A small protein binding at this site has to satisfy two kinds of chemistry: a helical surface rich in nonpolar side chains, and a neighbouring strand whose backbone offers hydrogen bonds. The site belongs to a trafficking protein particle complex subunit from Giardia intestinalis. All structures and outcomes here came from computed predictions of the interface, and no affinity was measured.

Target sequence: MPPLQFYVYRRSGALLYFRAFEHADDAPMDMLAGLLFALRRSSVALTPGEDARLEFFKTDTYTCHIYETASGYWFVFLTRPESKPLSDELQAIYRDIFVPTVVKNLEWIPATSFQNNEAFTHALDLVVKNMPD

Starting binder: MSEEEEEEFLRPLEEFDEIMMAIVELVEKIFEKNPNKNGIEIPEEDARQLGMLAKKLMEIIKEAEKKR

Backbone model:
């Protein structure tokens, strides 16, 4: 099944980019950021000295897939619950789309919104269109 | 510096601590049911509760940063 939505957050919770592909889902953007923040902070508190990163969480109505970069960005897909993990795909989006189109854009101020970056959006749309069912 | 001003300053910190404790307790129960730490299942009701608690926490932090 294809993803429903894609998000990029800073670890602090600020939304830098959003794209809906097929349907608006019930998960609000602010609640999703809060949920990711809570899970990340609690995971650190409950497993001190361990640097394991949550790759996904699943509810009855959706699966949220997460890739956290070393520089403190969260790359997020929201999918239907039955989707397989997409952490590797998110890592590829970071490496092959975000770095070339956003990081190497001389006009972009790091850690700020890139919502209007058309090169990123075009490349993202192609990747999502070509994902297997 | 008045003692009333100190108490008013400390009250948001107490609220922050209460919310953070609620979050940790809920996450702890979720992790107990999920031995695979890379991927977890969260009942939708718990995911909503976590999201709301975390939103309140972010609002408290934002208000504290607006001090002037």

The starting binder laid two helices against the target's helical surface and paired a short strand with the target's strand. Each variant was made from the running best and compared with it.

The first variant, p.Ile42Asn, changed a binder strand residue that rested on target Leu39 and Phe57 and made a backbone hydrogen bond with target Lys58. It came out behind in the prediction. No reliable pose emerged, plausibly because a polar amide was a poor partner for two hydrophobic side chains. Ile42 stayed.

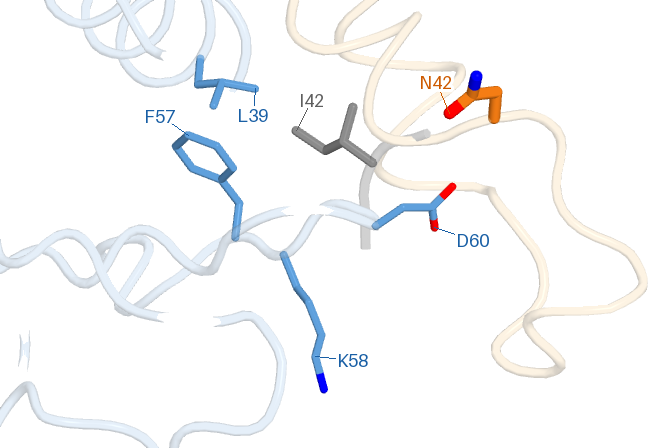
The p.Ile42Asn variant laid onto the earlier design's pose near target Leu39, Phe57, Lys58 and Asp60, with the old side chain gray, the new one orange and target residues blue. Only one of the repeated predictions is pictured each time, with dashes for its possible hydrogen bonds; a bond that most other predictions lack is treated as absent in the text.

In the binder's first helix, p.Glu28Leu replaced a glutamate lying against target Leu46. The modelled interface was essentially unchanged. Leucine touched the same residue, suggesting that the glutamate's methylene groups already supplied what this contact needed. The starting design remained the running best.

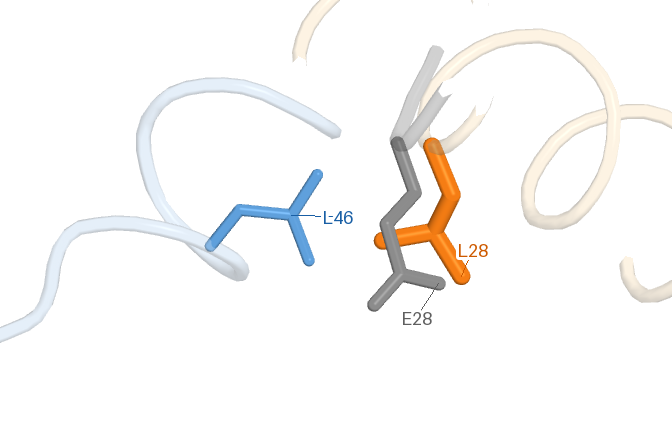
The p.Glu28Leu replacement beside target Leu46.

The variant p.Val27Arg + p.Leu50Lys altered both binder helices: Val27 had touched target Ser42, and Leu50 had lain against target Leu35 and Leu39. The modelled interface deteriorated, and the binder could not be placed with confidence. Long, charged side chains probably suited this largely nonpolar surface badly, although the blame could not be divided. Neither was kept.

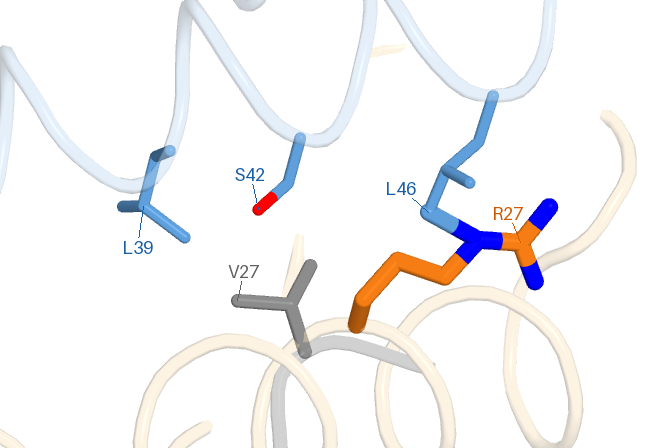
The p.Val27Arg replacement with target Leu39, Ser42 and Leu46.

With p.Leu50Pro, the second-helix leucine touching target Leu35 and Leu39 was changed alone. This variant fell behind in the prediction and had no dependable pose. Proline lacks a backbone amide hydrogen and has little reach, so it may have disturbed the helix while also giving up the hydrophobic contact.

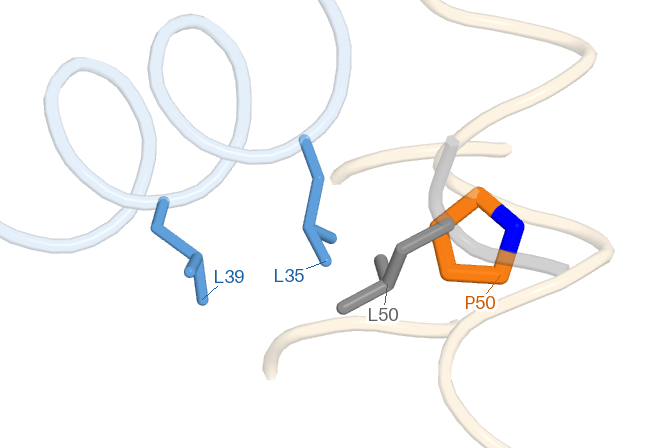
The p.Leu50Pro replacement facing target Leu35 and Leu39.

One turn along that helix, p.Ala54Gly removed a methyl group that had pressed on target Gly34. The modelled interface improved greatly. The binder's glycine only grazed target Gly34, Phe37 and Ala38, but contacts appeared elsewhere: binder Met20 with target Arg41, binder Val27 with target Leu46, and binder Met58 with target Ala33. Binder Phe31 lost target Ser43, and binder Asn38 lost its backbone bond to target Phe56. The methyl had probably acted as a spacer, and its removal let the helices settle together. This became the running best.

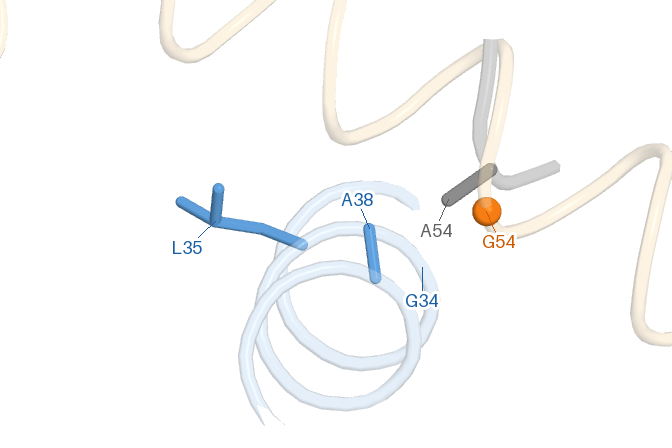
The p.Ala54Gly replacement opposite target Gly34, Leu35 and Ala38.

On the binder strand, p.Ile40Leu changed a residue that now touched target Leu54 and hydrogen-bonded through its backbone to target Lys58. It came out ahead in the prediction. Leucine kept both contacts and added a backbone bond to target Phe56, while binder Asn38 recovered its own bond to that residue. Moving the side-chain branch one carbon outward may have let the strands pair more fully. Leu40 joined Gly54 in the running best.

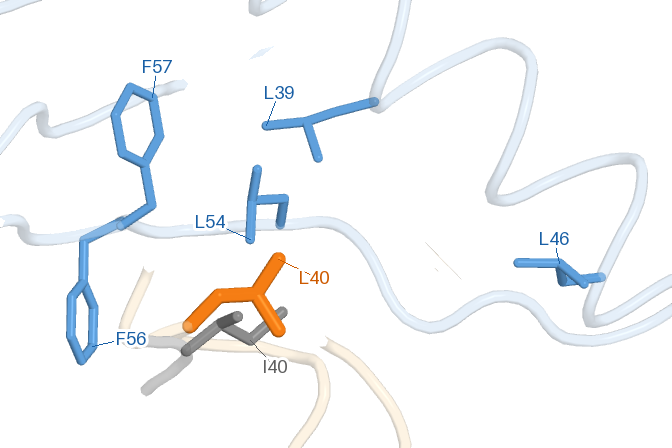
The p.Ile40Leu replacement among target Leu39, Leu46, Leu54, Phe56 and Phe57.

Two binder glutamates changed in p.Glu41Val + p.Glu44Asn. Glu41, on the strand, had lain along target Lys58, and Glu44, in the second helix, had touched and hydrogen-bonded to target Thr61. The modelled interface deteriorated. Valine scarcely reached target Lys58, and asparagine bonded instead to target Thr59 and the backbone of target Asp60. Binder Asn38 also lost its backbone bonds to target Glu55 and Phe56, so loosened strand pairing may have outweighed the new bonds. Both glutamates stayed.

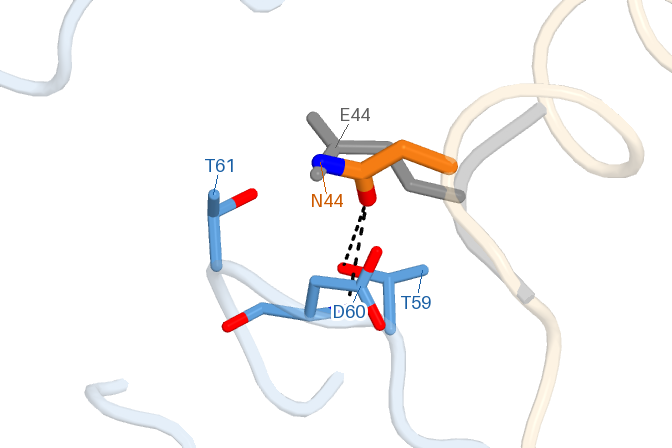
The p.Glu44Asn replacement by target Thr59, Asp60 and Thr61.

The variant p.Leu40Phe revisited the binder strand residue that touched target Leu54 and made backbone bonds with target Phe56 and Lys58. The prediction placed it behind the running best. The ring added contact with target Phe57, but the residue's bond to target Phe56 disappeared, and binder Asn38 no longer lay against target Glu55. Of the three side chains tried here, only leucine held both backbone bonds alongside binder Gly54, suggesting that pairing mattered more than bulk.

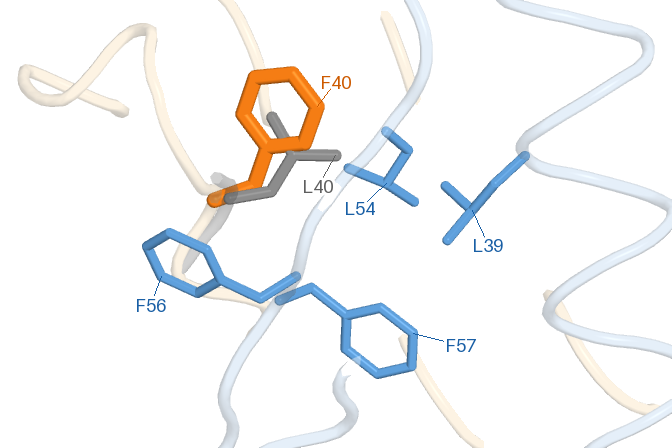
The p.Leu40Phe replacement with target Leu39, Leu54, Phe56 and Phe57.

In p.Gly54Ser, a small polar side chain took the place of the binder glycine that skimmed target Gly34, Phe37 and Ala38. The modelled interface deteriorated sharply. Serine touched target Gly34 and hydrogen-bonded to its backbone, and binder Leu40 and Leu50 gained contacts. However, binder Ile23 lost target Ala38, and binder Val24 and Val27 lost target Leu46. Like alanine, serine seemed to prop the helices apart, at a cost that its hydrogen bond did not repay.

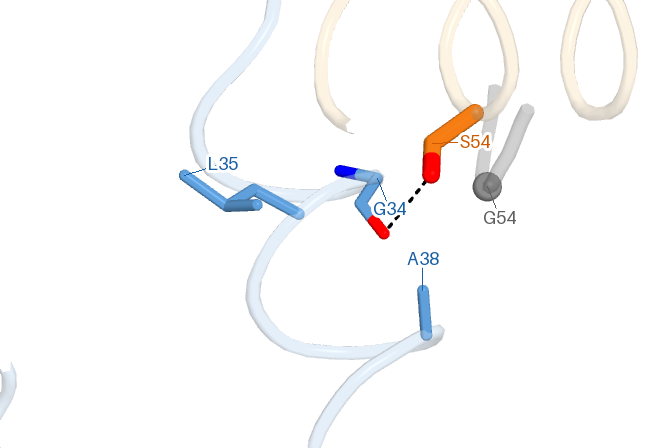
The p.Gly54Ser replacement opposite target Gly34, Leu35 and Ala38.

The replacement p.Leu50Trp introduced an indole where the binder's leucine rested on target Leu35. It came out far behind in the prediction, with no trustworthy placement. Hydrophobicity alone was apparently insufficient: given the proline result too, this position seemed to need a helix-compatible side chain of about leucine's size.

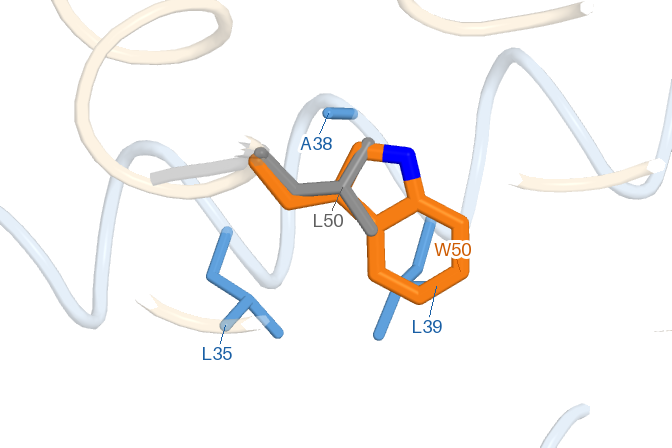
The p.Leu50Trp replacement near target Leu35, Ala38 and Leu39.

The variant p.Ile23Thr + p.Glu41Met changed a first-helix residue touching target Ala38 and the strand glutamate beside target Lys58. It trailed the running best in the prediction. Threonine still touched target Ala38, and methionine reached target Lys58, Thr59 and Asp60. Meanwhile binder Glu44 came close to the like-charged target Asp60, and binder Asn38 lost side-on contact with target Glu55. Repulsion, reduced hydrophobicity or the missing negative charge beside the lysine could each have contributed.

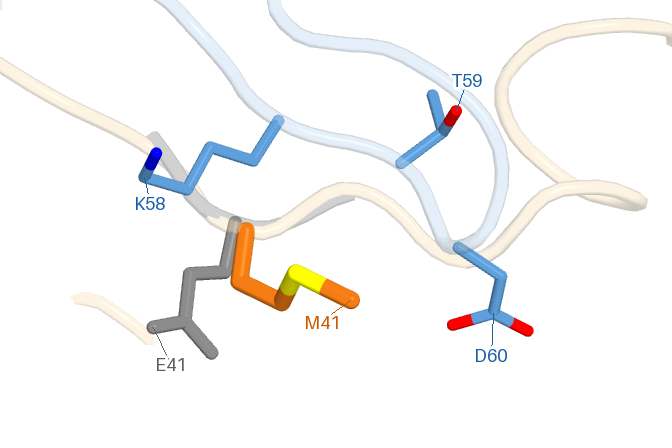
The p.Glu41Met replacement alongside target Lys58, Thr59 and Asp60.

With p.Ile42Tyr, an aromatic residue replaced the binder isoleucine that met target Leu39 and Phe57 and bonded to the backbone of target Lys58. The modelled interface deteriorated badly, and the pose became uncertain. Tyrosine was probably too large for the space, and like asparagine it brought a polar group to a hydrophobic patch.

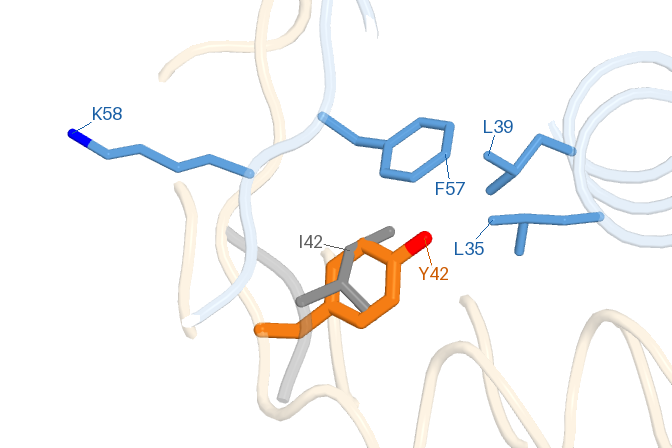
The p.Ile42Tyr replacement among target Leu35, Leu39, Phe57 and Lys58.

The binder's second helix took two aromatic residues in p.Gly54Trp + p.Leu57Phe. Gly54 had lightly brushed target Gly34, Phe37 and Ala38, and Leu57 had leaned on target Phe37. The variant came out far behind in the prediction and lacked a credible pose. Tryptophan was the likelier cause, since even alanine and serine had been costly at that position, but the phenylalanine was never tested alone.

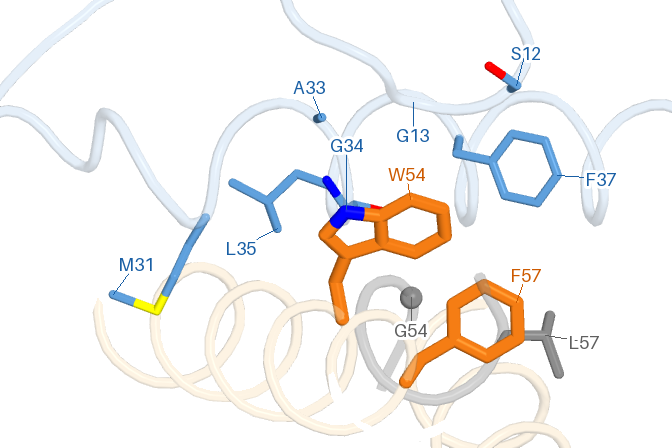
The p.Gly54Trp + p.Leu57Phe replacements with target Ser12, Gly13, Met31, Ala33, Gly34, Leu35 and Phe37.

The variant p.Val24Ala + p.Ile61Val shortened a side chain on each binder helix, the first touching target Leu46 and the second target Phe37. The modelled interface deteriorated steeply. Neither smaller residue kept a consistent contact, and binder Met20 lost target Arg41. Both hydrophobic contacts seemed to depend on reach, though their separate shares of the loss were unknown.

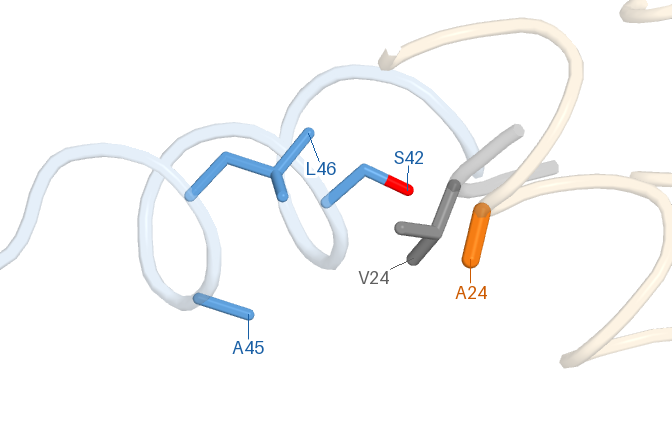
The p.Val24Ala replacement near target Ser42, Ala45 and Leu46.

In p.Val24Ser, only the binder valine against target Leu46 changed. This came out behind in the prediction. Serine made just a glancing contact with the leucine, which, together with the alanine variant, suggested that valine's nonpolar branches were useful there. Val24 stayed.

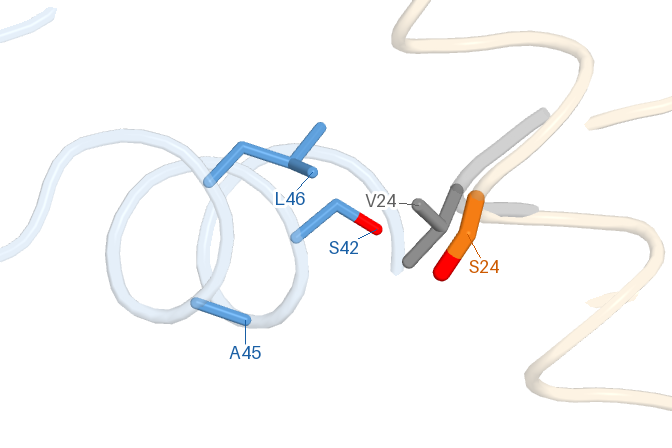
The p.Val24Ser replacement near target Ser42, Ala45 and Leu46.

The variant p.Asn38Val + p.Arg48Tyr altered the binder's loop and second helix. Asn38 had touched target Glu55 and hydrogen-bonded to the backbones of target Arg53, Glu55 and Phe56, while Arg48 had only grazed target Met31. The prediction came out about level. Valine lost the bond to target Arg53 but preserved the other contacts, and tyrosine found no lasting partner. The main chain at binder position 38 apparently mattered more than its side chain. Neither replacement was carried forward.

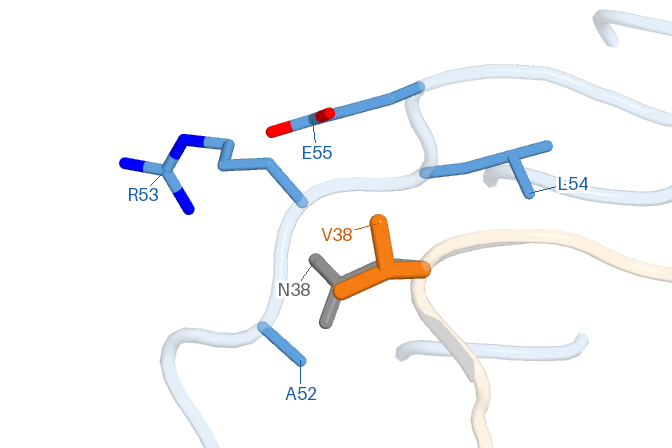
The p.Asn38Val replacement beside target Ala52, Arg53, Leu54 and Glu55.

In p.Phe31Trp + p.Gly39Arg, the binder's first-helix phenylalanine had touched target Ser43 and Leu46, and its strand glycine had barely met target Leu54 and Phe56. The modelled interface improved. Tryptophan retained both contacts and extended to target Thr47, while arginine lay against target Glu55 and Phe56 and formed a salt bridge with the glutamate. Binder Phe16 gained target Arg41, binder Leu40 gained target Phe57, and binder Asn38 shifted its packing from target Glu55 to Arg53. The broader ring, the charge pair or both could have been responsible. Both were kept.

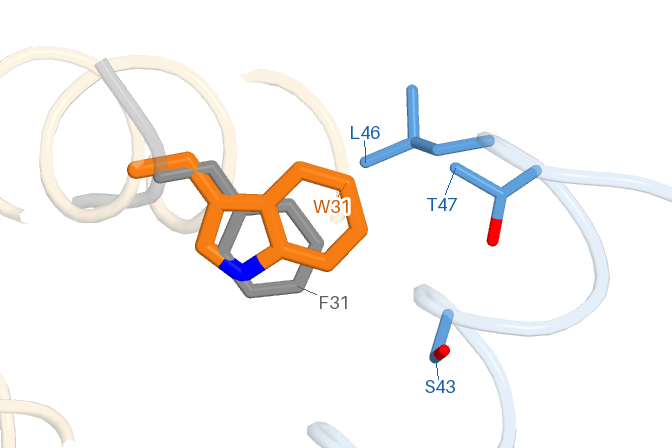
The p.Phe31Trp replacement against target Ser43, Leu46 and Thr47.

The best design overall was therefore p.Phe31Trp + p.Gly39Arg + p.Ile40Leu + p.Ala54Gly. It came out far ahead of the start in the prediction, and its interface was modelled with confidence.

Final binder: MSEEEEEEFLRPLEEFDEIMMAIVELVEKIWEKNPNKNRLEIPEEDARQLGMLGKKLMEIIKEAEKKR

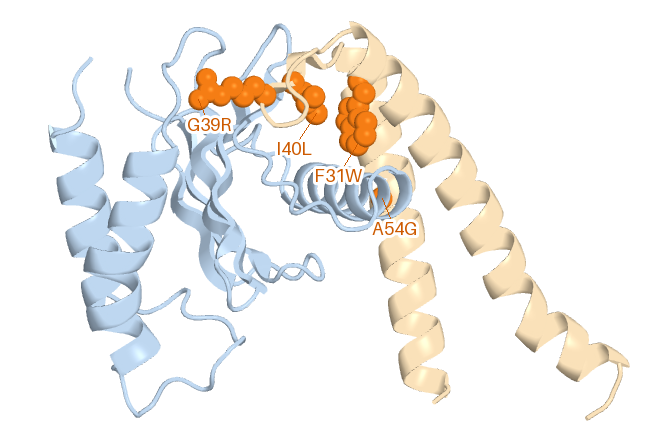
The whole final complex, with the target pale blue, the binder pale orange and side chains differing from the start as orange spheres.

For this target, the predictions favor a close approach to the helix around target Gly34, with glycine at binder position 54. Around that point they favor moderately sized aliphatic side chains: binder Leu50 on target Leu35, binder Leu57 and Ile61 on target Phe37, binder Ile23 on target Ala38, and binder Val24 and Val27 on target Leu46. Of these, only Leu50 and Val24 were tested singly. Binder position 28 accepted either glutamate or leucine.

Along the target strand, the predictions favor intact backbone pairing through binder positions 38, 40 and 42, with leucine at 40 and isoleucine at 42. They also favor binder Trp31 reaching target Thr47 and binder Arg39 facing target Glu55, tested only as a pair, and retaining binder Glu41 and Glu44. They weigh against a side chain at binder position 54, aromatic bulk at 40, 42 or 50, proline at 50, and polar, charged or shortened residues at the central hydrophobic contacts, even when a replacement adds a contact of its own.